Side-chain swaps in a minibinder against a bacterial dTTP/UTP pyrophosphatase

Target sequence: MLKNLKDKEIILASQSPRRQELLKGLGIDFKIVVKKDIDENFDPEMPFEEVAEFLAKKKANNYSDIINNGTVLITADTIVCTAEAILNKPTDKKEAEEMLFSLSGEKHKVITGVCIKSVAKQISFSSESVVYFADLTQEEIDYYIENYKPYDKAGAYGIQEWIGYVGITRLEGSYFNVMGLPIQQVYSKLKTF

Starting binder sequence: RVLSPEKLKLAEEIIERILDKGEVGPDGVYVLDFSEIQELFDPEERVEVMKMFFKRFMERLSQ

Co-folded model of the target and the binder:
């Protein structure tokens, strides 16, 4: 219903099909503009809870040339982390297995940073979810990797897939955040933008 | 169908309890505890119950 944005062109700077689908769920029109070769480095000593919001802001800074008086830009970045490490996208089956075993029977965090930017205003925020996995067997891990090929996903899984039906015991936070965009919080921020 | 009528009714009751107890804040922040589903349903049944859960969950989030 976002009447405050009726005269604005909303741009989502993400190639993620999940983020695009989630934003479509608000019933708004937007276009997708994605720049290549954006530097995603960050201080390796940065606290994990700050990384996703920092990267979302860093992404947004690369789009200043397409932001005009009628533009609202949305960027996002999602990390999956344990107490010890940020889990990136696995490069092969062995790495995907190792990630899923490390998550098995444990809890981990999924943190999405979001930046919303116009010529006049910039806001950013993060959303954190804690996901608890059941004990996963080798057979379950093999089945999931073979059938869902989760090489394009941080932490080697997507909560919306088979593993989210059988392999989670508890979720604290936003389910949509774990999918890649905390859409209720995004909506709330857009309402007052 | 995977679920008997009795288990279907049980699943529906558990799902509503999870959602009723789980809502914490206005921005879709939940604490969702699936331990009853893990305990009371076998693996094949759990797939069906969790599909029912997410359908109901999305309905609540939409309206």
């Amino acid at each position: 219903m976002l009447k405050n944005l009726k005269d604005k062109e909303i741009i989502l700077a993400s190639q993620s099909p999940r983020r695009q689908e989630l934003l479509k769920g608000l019933g708004i029109d937007f276009k997708i503009v994605v720049k290549k070769d954006i530097d995603e480095n960050f201080d390796p000593e940065m606290p994990f809870e700050e990384v996703a919001e920092f990267l979302a802001k860093k992404k947004a800074n690369n789009y200043s040339d397409i932001i005009n008086n009628g533009t609202v830009l949305i960027t996002a970045d999602t990390i999956v982390c344990t107490a010890e490490a940020i889990l990136n996208k696995p490069t092969d089956k062995k790495e995907a297995e190792e990630m899923l075993f490390s998550l098995s029977g444990e809890k981990h965090k999924v943190i999405t940073g979001v930046c919303i930017k116009s010529v006049a205003k910039q806001i950013s925020f993060s959303s954190e979810s804690v996901v608890y996995f059941a004990d996963l067997t080798q057979e379950e891990i093999d089945y999931y990797i073979e059938n869902y090929k989760p090489y394009d996903k941080a932490g080697a899984y997507g909560i919306q897939e088979w593993i989210g039906y059988v392999g989670i015991t508890r979720l604290e936070g936003s389910y949509f955040n774990v999918m890649g965009l905390p859409i209720q919080q995004v909506y709330s921020k857009l309402k007052t933008f | 169908r995977v679920l008997s009528p009795e288990k279907l009714k049980l699943a529906e009751e558990i799902i509503e309890r999870i959602l009723d107890k789980g809502e914490v804040g206005p921005d879709g922040v939940y604490v969702l505890d699936f331990s009853e589903i893990q305990e009371l349903f076998d693996p094949e049944e759990r797939v069906e119950v969790m599909k029912m859960f997410f359908k109901r969950f999305m309905e609540r989030l939409s309206q």

Every structure here is a computer model, and whether a swap helps, harms or preserves binding is predicted rather than measured.

Assume Q38T is introduced in the binder's second helix. Is binding predicted to drop?

Result: Yes, it is predicted to drop. The shorter threonine still rests against target T169, as glutamine does. Binder S35 gains a backbone hydrogen bond to T169, while binder D27 loses its hydrogen bond to target S188. Glutamine's reach may matter here, and Q38 stays.

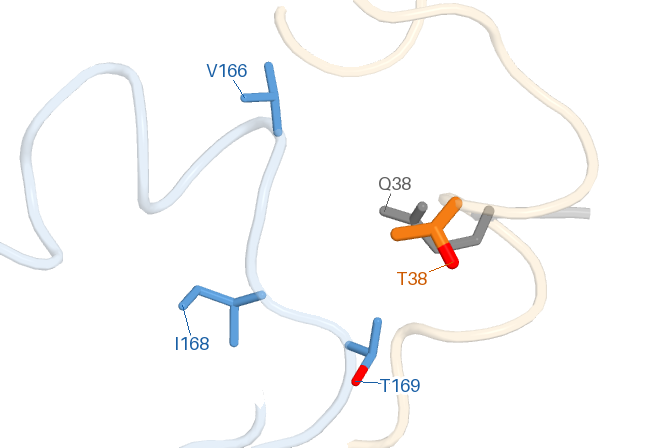
Q38T beside target V166, I168 and T169, with the old side chain gray, the new one orange and target residues blue. Each close-up shows one of several predicted models, with close polar atoms joined by dashes; a bond that most other predictions lack is treated as absent in the text.

Is L32N, in the binder's strand, predicted to strengthen or weaken binding?

Result: It is predicted to weaken it greatly, and no reliable complex emerges. Leucine pairs its backbone with target L171 and lays its side chain against that residue. Small, polar asparagine probably cannot supply this hydrophobic support, so L32 stays.

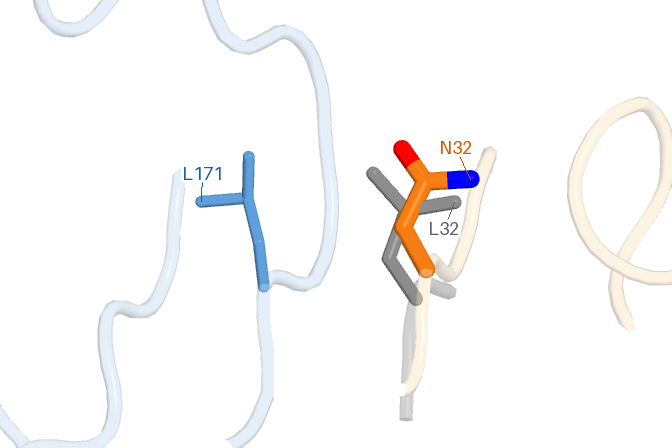
L32N beside target L171.

Suppose we can afford only swaps that improve predicted binding. Does V29Y qualify?

Result: It qualifies; predicted binding goes up. Valine in this binder loop touches only target G173, whereas tyrosine also reaches E172, and binder D27 now meets target Q184. The broad ring probably covers more of the target's surface. This candidate becomes the best design so far.

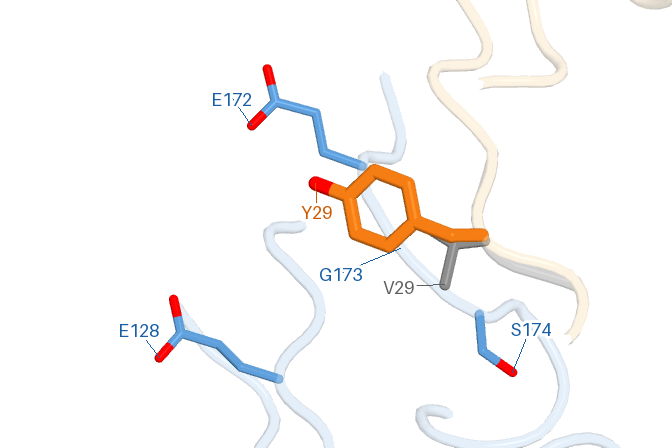
V29Y with target E128, E172, G173 and S174.

Assume P43K is added in the binder's third helix. Does predicted binding fall?

Result: No, it stays about level. Proline only grazes target E140 and V166, while lysine forms a salt bridge with E140. An exposed charge pair may gain little over interacting with water. P43 remains.

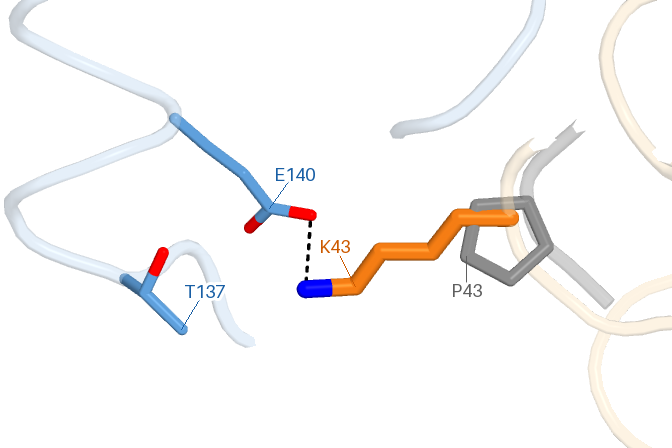
P43K near target T137 and E140.

Should we expect D33E to strengthen or weaken binding?

Result: Neither; predicted binding is about the same. Both acids form a salt bridge from the binder's strand to target R170. The longer glutamate also leans against that arginine, while binder D27 loses touch with target Q184. Either length seems acceptable, and D33 stays.

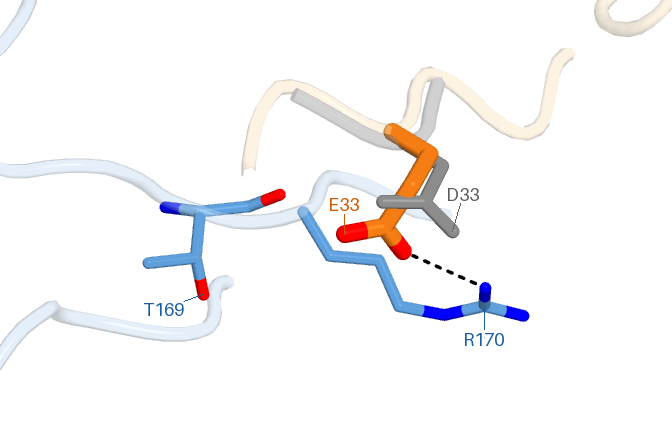
D33E with target T169 and R170.

Does R17K+M50K earn a place on a budget reserved for predicted gains?

Result: It does not; predicted binding goes down. Binder position 17, in the first helix, has no lasting target contact with either residue. In the third helix, K50 keeps methionine's contact with target Y165 and adds hydrogen bonds to the backbone of Y165 and I168, while binder D27 loses target Q184. This candidate cannot separate the two swaps, and neither is kept.

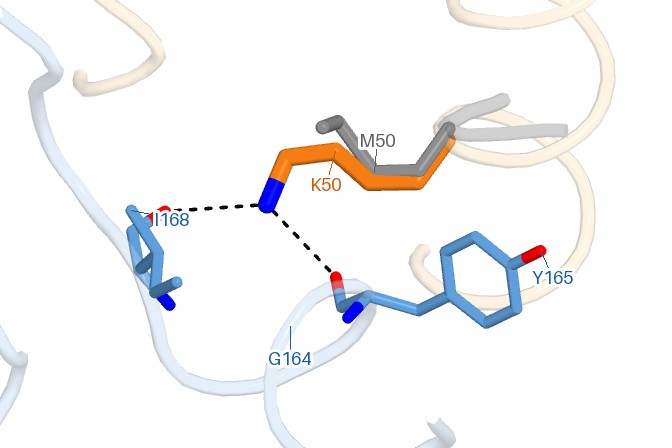
M50K with target G164, Y165 and I168.

Imagine F34E in the loop after the binder's strand. Is binding predicted to drop?

Result: Yes, the predicted drop is large, with no dependable bound arrangement. Phenylalanine lies against target I168 and T169 and makes a backbone hydrogen bond with T169. Putting a charge in place of that nonpolar ring is probably costly. F34 stays.

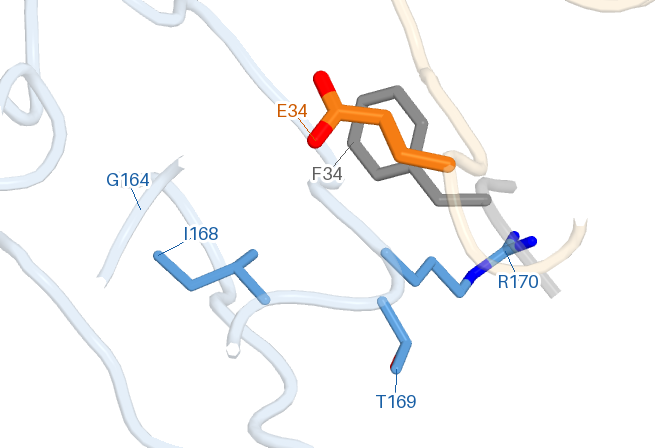
F34E among target G164, I168, T169 and R170.

Is F53W, in the binder's third helix, predicted to tighten or loosen binding?

Result: It is predicted to tighten it. Phenylalanine makes no consistent target contact, but the larger tryptophan reaches target Y175, plausibly filling spare room. Binder R46 and V47 now meet target V166 and Y165, respectively, and binder S35 bonds to the T169 backbone. Binder D27 and F54 lose contact with target Q184 and Y165, respectively. The best design so far now carries V29Y+F53W.

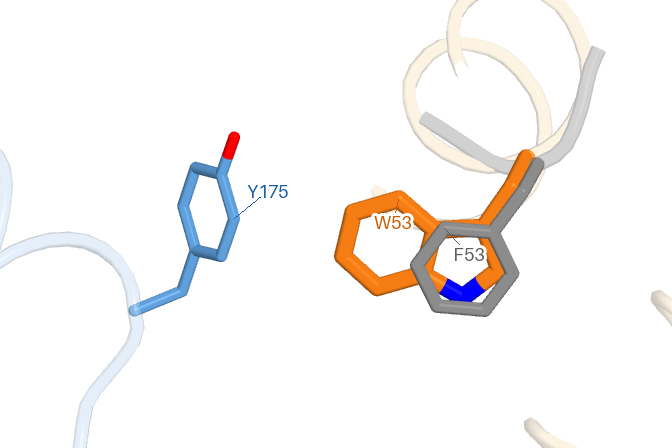
F53W beside target Y175.

If only predicted improvements are worth paying for, does M50K alone qualify?

Result: No, predicted binding falls sharply. Lysine retains the contact with target Y165 and donates hydrogen bonds to the backbone of G164, Y165 and I168. Binder Y29 regains target E172, but binder F34 loses its contact with I168, and Q38 its hydrogen bond to that residue's backbone. New hydrogen bonds evidently do not guarantee a better prediction. The swap is set aside.

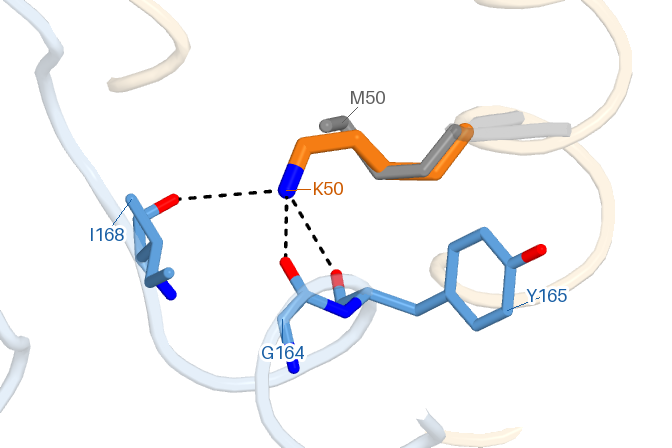
M50K next to target G164, Y165 and I168.

Assume P43L is introduced. Is binding expected to suffer?

Result: No, it is predicted to hold level. Leucine settles against target W162 and V166, turning proline's glancing touch into hydrophobic contact. However, binder R46 loses V166, and binder Q38 loses its bond to the target's I168 backbone. These changes may cancel, and proline stays.

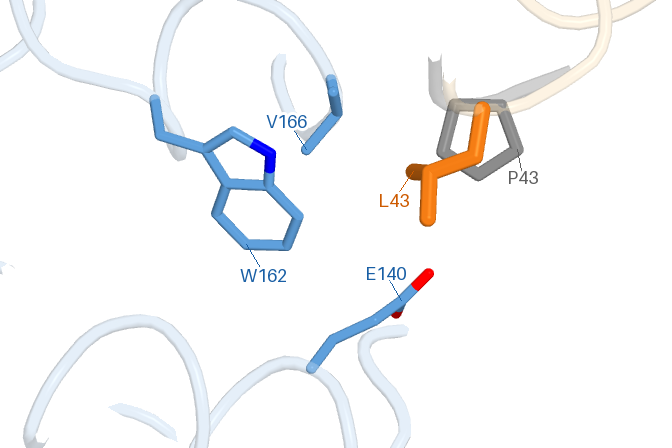
P43L with target E140, W162 and V166.

Is Q38E predicted to strengthen or weaken binding?

Result: It is predicted to weaken it severely. In the best design so far, glutamine hydrogen-bonds to the backbone of target V166 and I168 and rests on T169. Glutamate merely brushes A134 and T169, and binder R46 loses target V166. Glutamine's amide can donate hydrogen bonds to backbone carbonyls and a carboxylate cannot, which likely explains the loss. Q38 is retained.

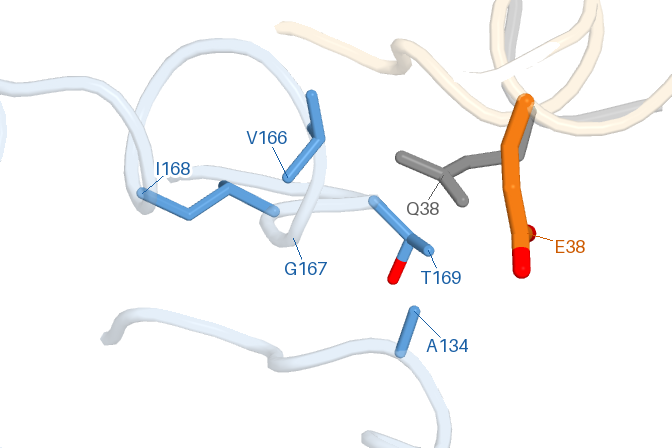
Q38E with target A134, V166, G167, I168 and T169.

Would G25S+M50K make the cut if we funded only predicted gains?

Result: It would; predicted binding rises. Neither glycine nor serine at binder loop position 25 holds a steady target contact. K50 again touches target Y165 and bonds to the backbone of G164, Y165 and I168. Binder Y29, L32 and P43 gain contacts with target E172, Y175 and V166, respectively, while binder D27 and Q38 lose their hydrogen bonds to target S188 and I168.

Since M50K alone fares badly on the same parent, G25S makes the difference when lysine is present. Serine may restrict the loop's flexibility, but the contacts do not explain the reversal, and G25S is not tested alone. Both swaps join the best design so far.

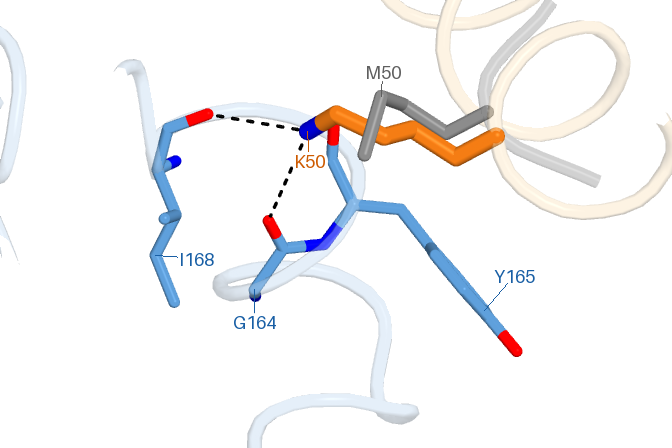
M50K alongside target G164, Y165 and I168.

Suppose L32I is introduced. Does predicted binding drop?

Result: Yes, it is predicted to drop steeply. Isoleucine keeps the backbone pairing and side-chain contact with target L171 but misses Y175, which leucine now reaches. Binder F54 also loses target M179. Isoleucine branches closer to the backbone, so shape appears to matter as well as hydrophobicity. L32 stays.

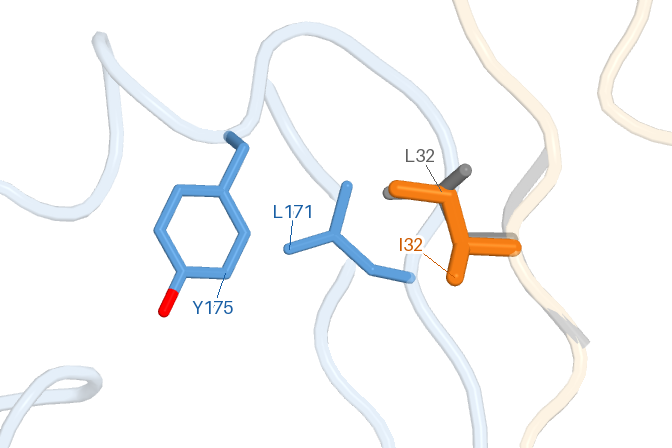
L32I with target L171 and Y175.

Should Q38F strengthen or weaken predicted binding?

Result: It is predicted to weaken it greatly. The ring spreads across target V166, G167, I168 and T169 but cannot make glutamine's hydrogen bond to the V166 backbone. Binder Y29 and L32 lose target E172 and Y175, respectively, and binder S35 loses its backbone bond to T169. With threonine and glutamate also faring worse, the site seems to prefer a long, neutral hydrogen-bond donor. Q38 stays.

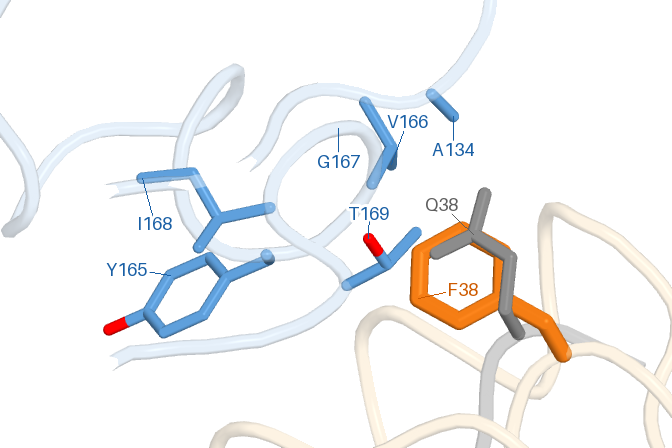
Q38F with target A134, Y165, V166, G167, I168 and T169.

On a budget limited to predicted improvements, does L32R qualify?

Result: It does not; predicted binding falls heavily, and the modelling finds no trustworthy complex. Arginine would bring a long, charged side chain to the spot where leucine nestles against target L171 and Y175. All the replacements tried here suggest a snug, nonpolar site, so leucine remains.

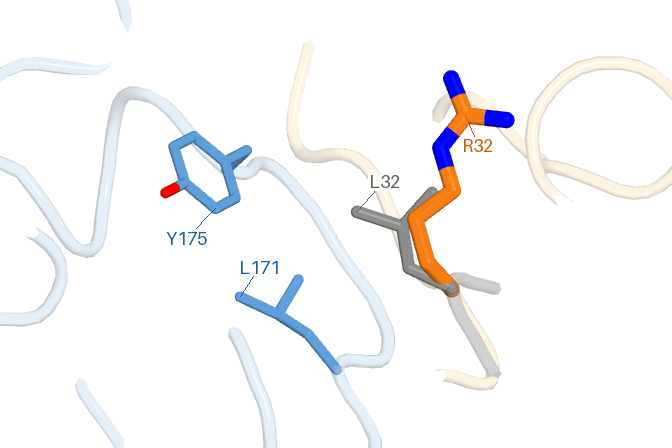
L32R, overlaid on the earlier design's pose, with target L171 and Y175.

Assume K51R+L61A is introduced in the binder's third helix. Is binding predicted to drop?

Result: Yes, a large drop is predicted, without a credible bound model. Beforehand, K51 lies along target Y165 and L61 touches target F176 and Q184. Arginine's broader tip might fit poorly, or alanine might leave F176 uncovered, but we cannot assign the loss to either swap. Neither is kept.

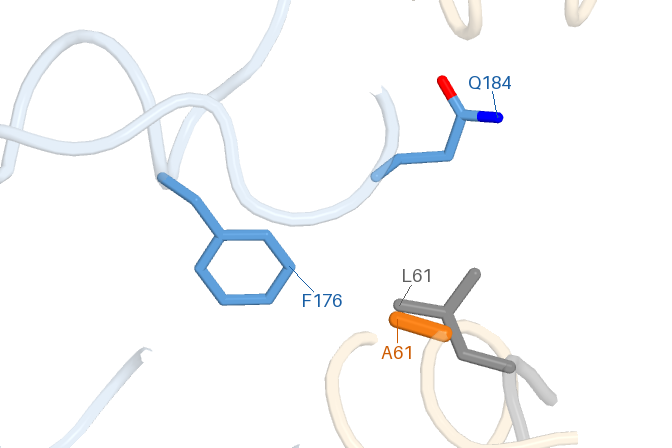
L61A with target F176 and Q184.

Is L61V predicted to strengthen or weaken binding?

Result: Neither; predicted binding barely changes. Valine preserves leucine's contacts with target F176 and Q184, and binder Y30 gains a hydrogen bond to Q184. A somewhat smaller hydrophobic residue seems sufficient, though this does not settle whether alanine would be. L61 stays.

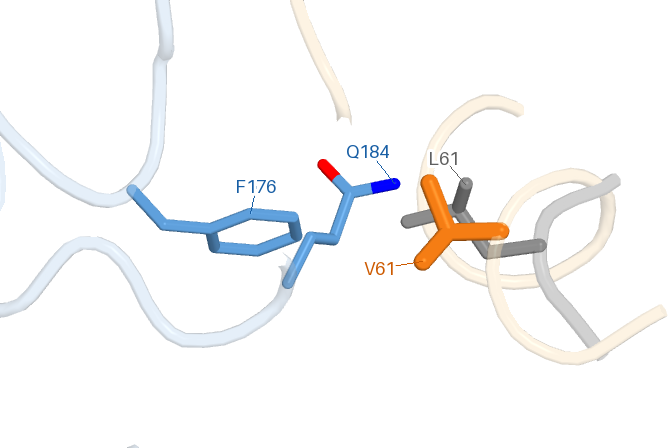
L61V with target F176 and Q184.

The best design overall carries G25S+V29Y+M50K+F53W. It is predicted to bind far better than the starting binder, and its interface is modelled with confidence.

Final binder sequence: RVLSPEKLKLAEEIIERILDKGEVSPDGYYVLDFSEIQELFDPEERVEVKKMWFKRFMERLSQ

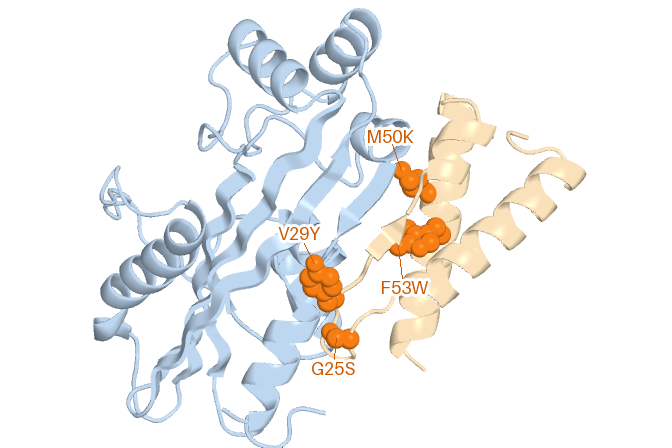
The whole final complex, with the target pale blue, the binder pale orange and side chains that differ from the start shown as orange spheres.

So what does this target want from a binder? The predictions favor backbone pairing along target T169 to G173, supplied by binder Y30, L32, F34 and S35. Within that stretch, they favor a tyrosine ring at binder position 29 over target E172 and G173, leucine specifically at 32, and phenylalanine over an acid at 34. Nearby, they favor glutamine at binder position 38, able to donate a hydrogen bond to the target's V166 backbone.

They also favor a helix that covers the target's aromatic residues. Binder V47, K50 and K51 meet target Y165, while binder W53, F54, F57, M58 and L61 cover the patch around target Y175 and F176. Tryptophan is preferred to phenylalanine at 53, and leucine or valine serves at 61. Lysine at 50 is favored only in company with S25. Binder position 33 accepts either acid opposite target R170, and 43 tolerates proline, lysine or leucine.

The predictions argue against polar or differently branched residues at binder position 32, an acid at 34, short, acidic or aromatic replacements at 38, and the pair K51R+L61A. They also caution against judging a swap by its new contacts alone, since these can come with losses elsewhere in the interface.